Recognition of GlnR by a designed nanobody

The target was the MerR-type helix-turn-helix domain of GlnR, a transcriptional regulator from Bacillus anthracis. Its binding site combined an arginine-rich surface with small hydrophobic patches. All structures and outcomes here were predicted by a model, and experiments might show something different.

Target sequence: LFPIGIVMDLTQLSARQIRYYEEHNLVSPTRTKGNRRLFSFNDVDKLLEIKDLLDQGLNMAGIKQVLLM

Starting nanobody: QVQLQESGGGLVQPGGSLRLSCAASGFTFSSYDMSWVRQAPGEGREWVSDITKRLGTTFYADSVKGRFTIARDNVKNTLYLLMDSLKSDDTAVYYCARQRDLDDQDDDDDYDHWGQGTQVTVSS

Residues are numbered sequentially along each chain, without an antibody numbering scheme. The site centred on the target's helical residue R16, flanked by R19 and the strand residues R31, R36 and R37. The nanobody surrounded R16 with framework W47, CDR2 residue D50, and CDR3 residues Q99, D110 and Y111. Its F59 lay against target L13, Q17 and L54. Each mutant was made from, and compared with, the working design, meaning the best one so far.

The first mutant was Q99D/Q105W/Y111E. Binder Q99 and Y111 had rested against target R16, while Q105 had grazed target N35 and R37. The model judged it less likely to bind. Both new acids formed salt bridges with R16, and W105 covered target I4, A15, R19 and R37, but binder W47 lost target Y20 and binder D50 lost its hydrogen bond to target Q17. Crowding acids around R16 may have disturbed the existing fit.

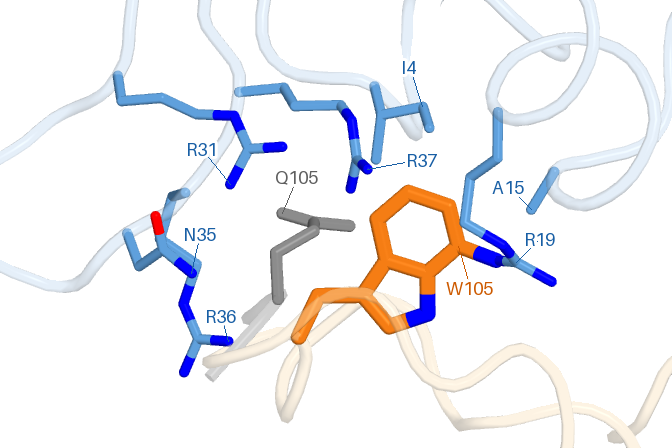
Q105W is shown near target I4, A15, R19 and R37, with the old side chain gray, the new one orange and target residues blue. In every panel, a dashed line is a polar contact in that particular model; the discussion ignores those that don't recur across predictions.

T57H/Q105D replaced peripheral residues, T57 brushing target Q12 and K51, and Q105 brushing N35 and R37. The predicted likelihood of binding hardly changed, and the starting design was retained. H57 hydrogen-bonded to target K51, and D105 paired with target R19 and R37. Binder D110, however, lost its salt bridge to R16, which perhaps offset these gains.

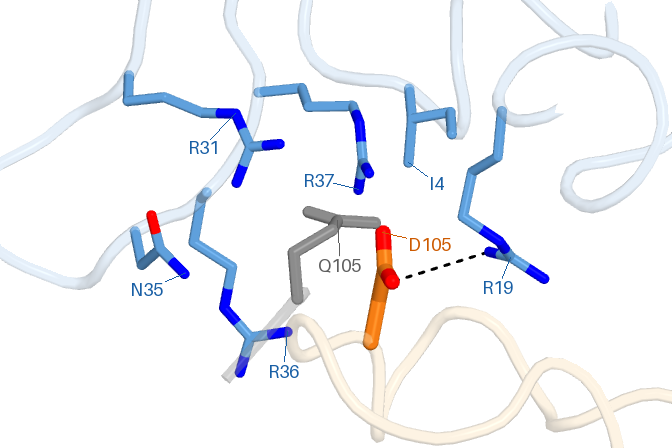
Q105D is shown with target R19, R31, N35, R36 and R37.

In L55N/Y111D, the leucine had only skimmed target Q12, whereas the tyrosine had lain against R16. This mutant was far less likely to bind, by the model. No reliable pose emerged, so new contacts could not be assigned. Aromatic rings pack well against arginine, and losing that support was a plausible cause, although L55N may have contributed.

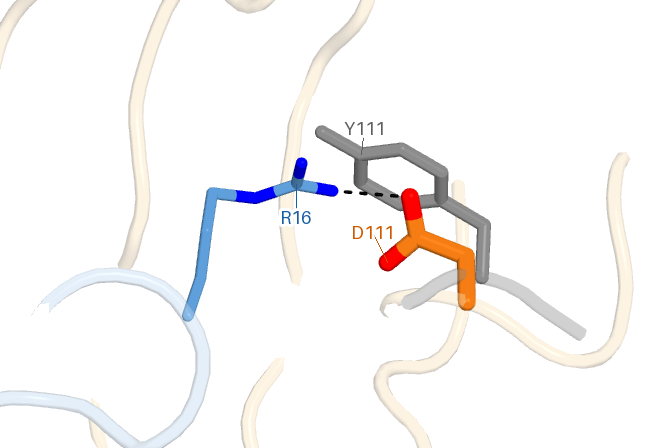
Y111D is shown beside target R16.

Q99M/Q105E altered the glutamine against target R16 and the one near target N35 and R37. The model rated binding less likely. M99 found no stable partner, E105 only grazed target G34 and N35, and the nanobody shifted. Binder T52 gained target M8 and D9, but W47 left Y20, and D50 lost its packing against R16 and its bond to Q17. The new placement apparently compensated poorly for the old.

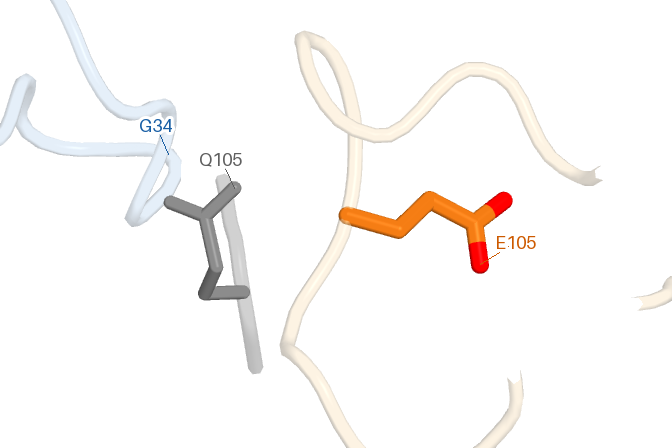
Q105E is shown near target G34, with the old binder superimposed on the new pose.

T28D/R54S changed CDR1 and CDR2 residues that had no persistent contact with the target. The mutant was slightly more likely to bind, by the model, and became the working design. Neither new residue made a lasting contact, and binder D104 lost target R36, so contacts did not explain the gain. A more negative binder may simply have suited this basic site.

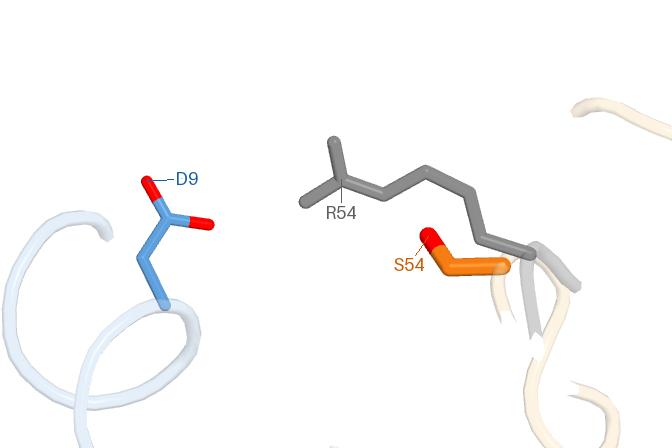
R54S is shown with target D9.

Next came S31D/Q105D. Binder S31 had no regular partner, while Q105 now lay against target N35 and made a backbone hydrogen bond to it. The model found binding about as likely as before, and neither mutation was kept. D31 remained unengaged, and D105 formed a salt bridge with target R36. Exposed charge pairs often barely repay the cost of shedding water, which may have applied here.

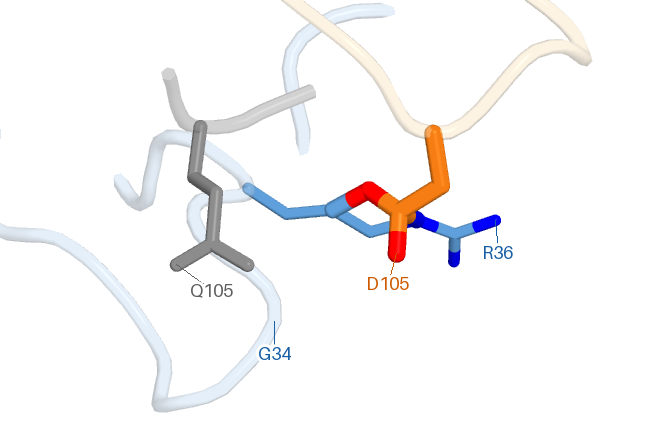
Q105D is shown with target G34 and R36, with the old binder overlaid on the new pose.

S31D/T57R/L102E replaced residues that all lacked consistent target contacts in the working design. Predicted binding became slightly more likely, and all three mutations were carried forward. R57 lay along target K51 and formed a salt bridge with target D55, E102 touched target M8, and D31 stayed free. Arginine's reach to an acidic partner offered the clearest explanation, though its effect was not isolated.

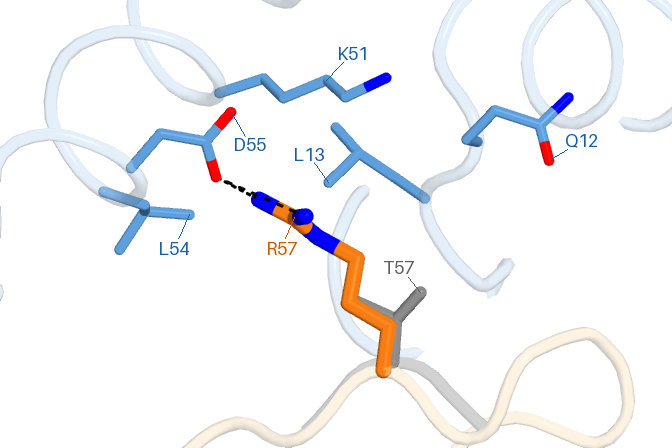
T57R is shown among target Q12, L13, K51, L54 and D55.

R57N/E102L exchanged the arginine contacting target K51 and D55 and the glutamate against target M8. By the model, the result was less likely to bind. L102 kept the M8 contact and added a backbone hydrogen bond to target R36, while N57 bonded to the backbone of target Q12. The shorter, neutral asparagine probably could not make up for the lost salt bridge.

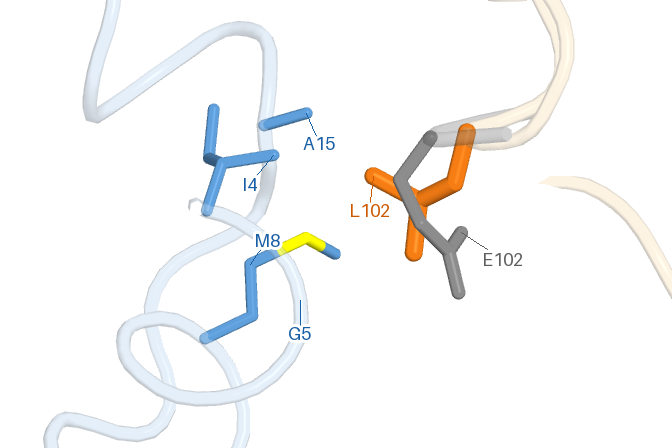
E102L is shown with target I4, G5, M8 and A15.

In R57K/Q105W/Y111D, the original residues had contacted target K51 and D55, R36, and R16, respectively. Binding became far less likely in the model, which could not place the nanobody with confidence. Both mutants containing Y111D had now fared very poorly, casting suspicion on that change, although neither tested it alone.

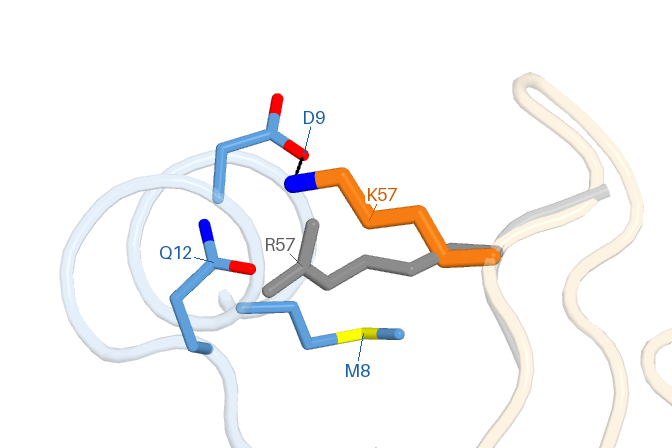
R57K is shown with target M8, D9 and Q12, with the old binder superimposed on the new pose.

E102Y/Q105W put aromatic rings where the glutamate had touched target M8 and the glutamine target R36. The mutant was predicted to be about equally likely to bind and was not adopted. Y102 spread across target I4, G5 and M8, and W105 settled against target G34 and N35. The contacts did not reveal why this broader packing brought no benefit.

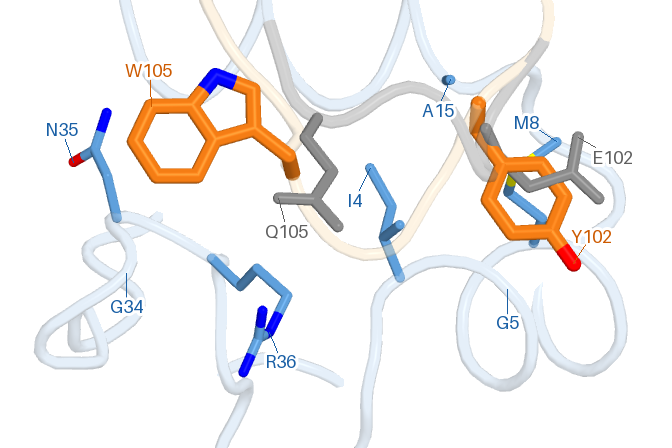
E102Y/Q105W is shown with target I4, G5, M8, G34, N35 and R36.

R57N/D107Q neutralized binder residues that had formed salt bridges, R57 with target D55 and D107 with target R31 and R37. The model considered this mutant less likely to bind. N57 again reached the backbone of target Q12, Q107 touched target R19 and hydrogen-bonded to R37, and binder E102 lost target M8. Neutral hydrogen bonds seemed to be poor substitutes for these charge pairs.

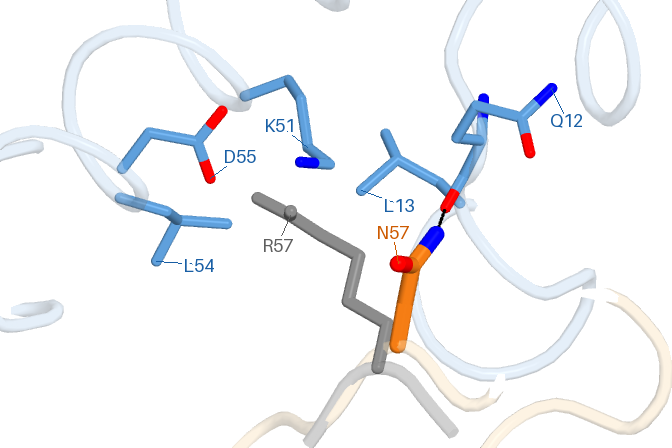
R57N is shown among target Q12, L13, K51, L54 and D55.

Before F59N/D110Q, the phenylalanine had nestled against target L13, Q17 and L54, and the aspartate had paired with target R16 and R19. The modelled likelihood of binding fell steeply. There was no trustworthy pose to inspect, but the loss of hydrophobic packing, of central salt bridges, or of both could have been responsible.

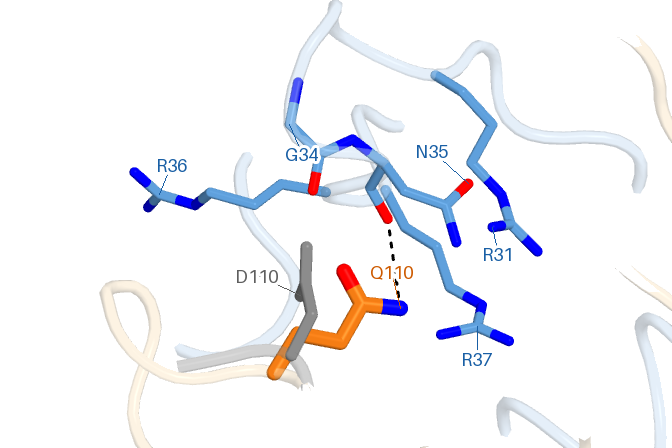
D110Q is shown with target R31, G34, N35, R36 and R37, with the old binder overlaid on the new pose.

E102F/Q105D replaced the residues lying against target M8 and R36, respectively. This mutant was more likely to bind, by the model, and became the working design. F102 covered target I4, G5 and M8, a patch where glycine's lack of a side chain leaves room for a ring. D105 touched target I4 and R36 and held R37 through a salt bridge and backbone hydrogen bonds. Binder D103 and D106 also engaged target R36 and N35, respectively. Earlier mutants carrying Q105D or an aromatic residue at 102 had made no headway, so the two changes may have cooperated to seat CDR3.

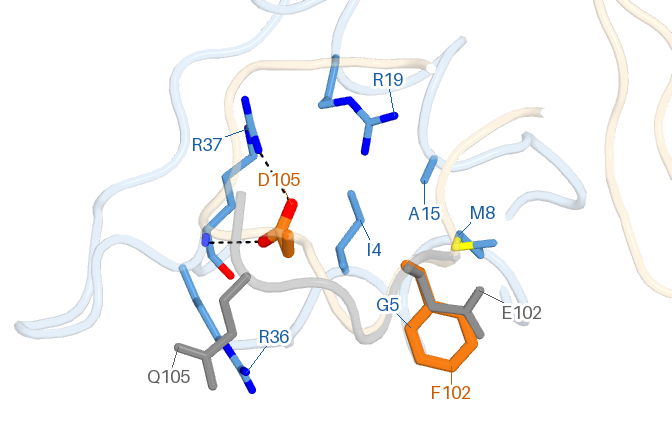
E102F/Q105D is shown with target I4, G5, M8, R36 and R37, with the old binder superimposed on the new pose.

R57T/F102D changed the arginine at target K51 and D55 and the ring over target I4, G5 and M8. The prediction was that binding became less likely. T57 had no lasting partner, D102 retained only M8, and binder D105 lost its contact with target I4. Both the missing bridge to D55 and the reduced nonpolar coverage probably mattered.

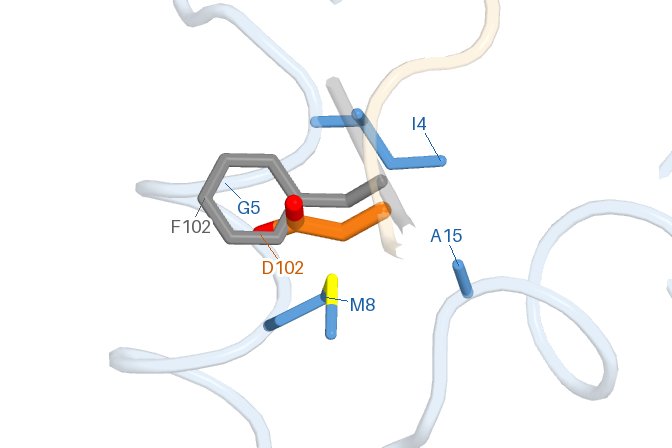
F102D is shown with target I4, G5, M8 and A15.

F59P/Q99D replaced the ring against target L13, Q17 and L54 and the glutamine beside target R16. The model rated the mutant far less likely to bind and gave no dependable pose. Proline would remove aromatic packing and could distort the backbone, but Q99D had also appeared in an unfavorable mutant, so the cause remained unresolved.

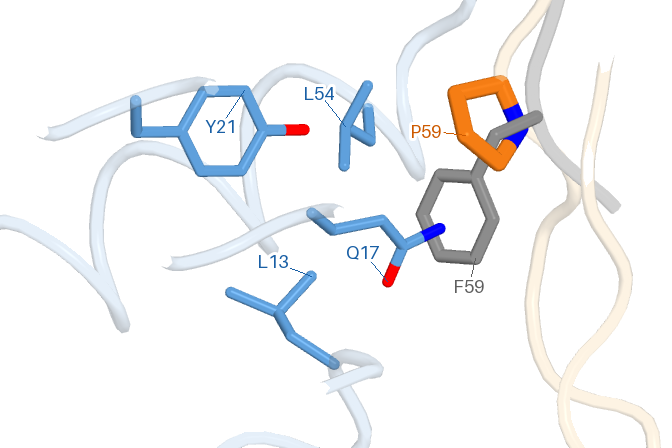
F59P is shown with target L13, Q17, Y21 and L54.

The best design overall carried T28D/S31D/R54S/T57R/L102F/Q105D. By the model, it was far more likely to bind than the starting nanobody, and its interface was predicted with moderate confidence.

Final nanobody: QVQLQESGGGLVQPGGSLRLSCAASGFDFSDYDMSWVRQAPGEGREWVSDITKSLGRTFYADSVKGRFTIARDNVKNTLYLLMDSLKSDDTAVYYCARQRDFDDDDDDDDYDHWGQGTQVTVSS

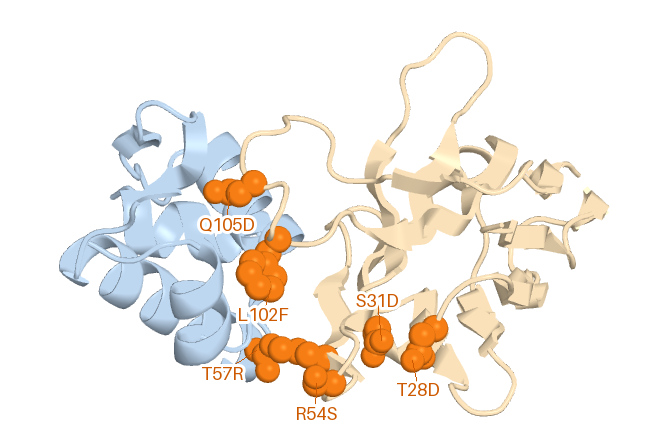
The final complex is shown with the target pale blue, the binder pale orange and the side chains that differ from the start as orange spheres.

The predictions favored a binder that enclosed target R16 with mixed chemistry: aromatic W47 and Y111, neutral Q99, and acidic D50 and D110. Binder F59 supplied a ring for target L13 and L54, while framework D62 and K65, which were never varied, bonded to the target backbone at L58, M60 and A61. Around this core, the preferred combination was arginine at 57 for target D55, phenylalanine at 102 for the I4, G5 and M8 patch, and aspartate at 105 for R37. Although mutations were always tested in groups, the predictions argued against removing the rings at 59 and 111, replacing Q99, neutralizing D107 or D110, or shortening R57. Even on this basic surface, they did not favor adding acids at the expense of established packing.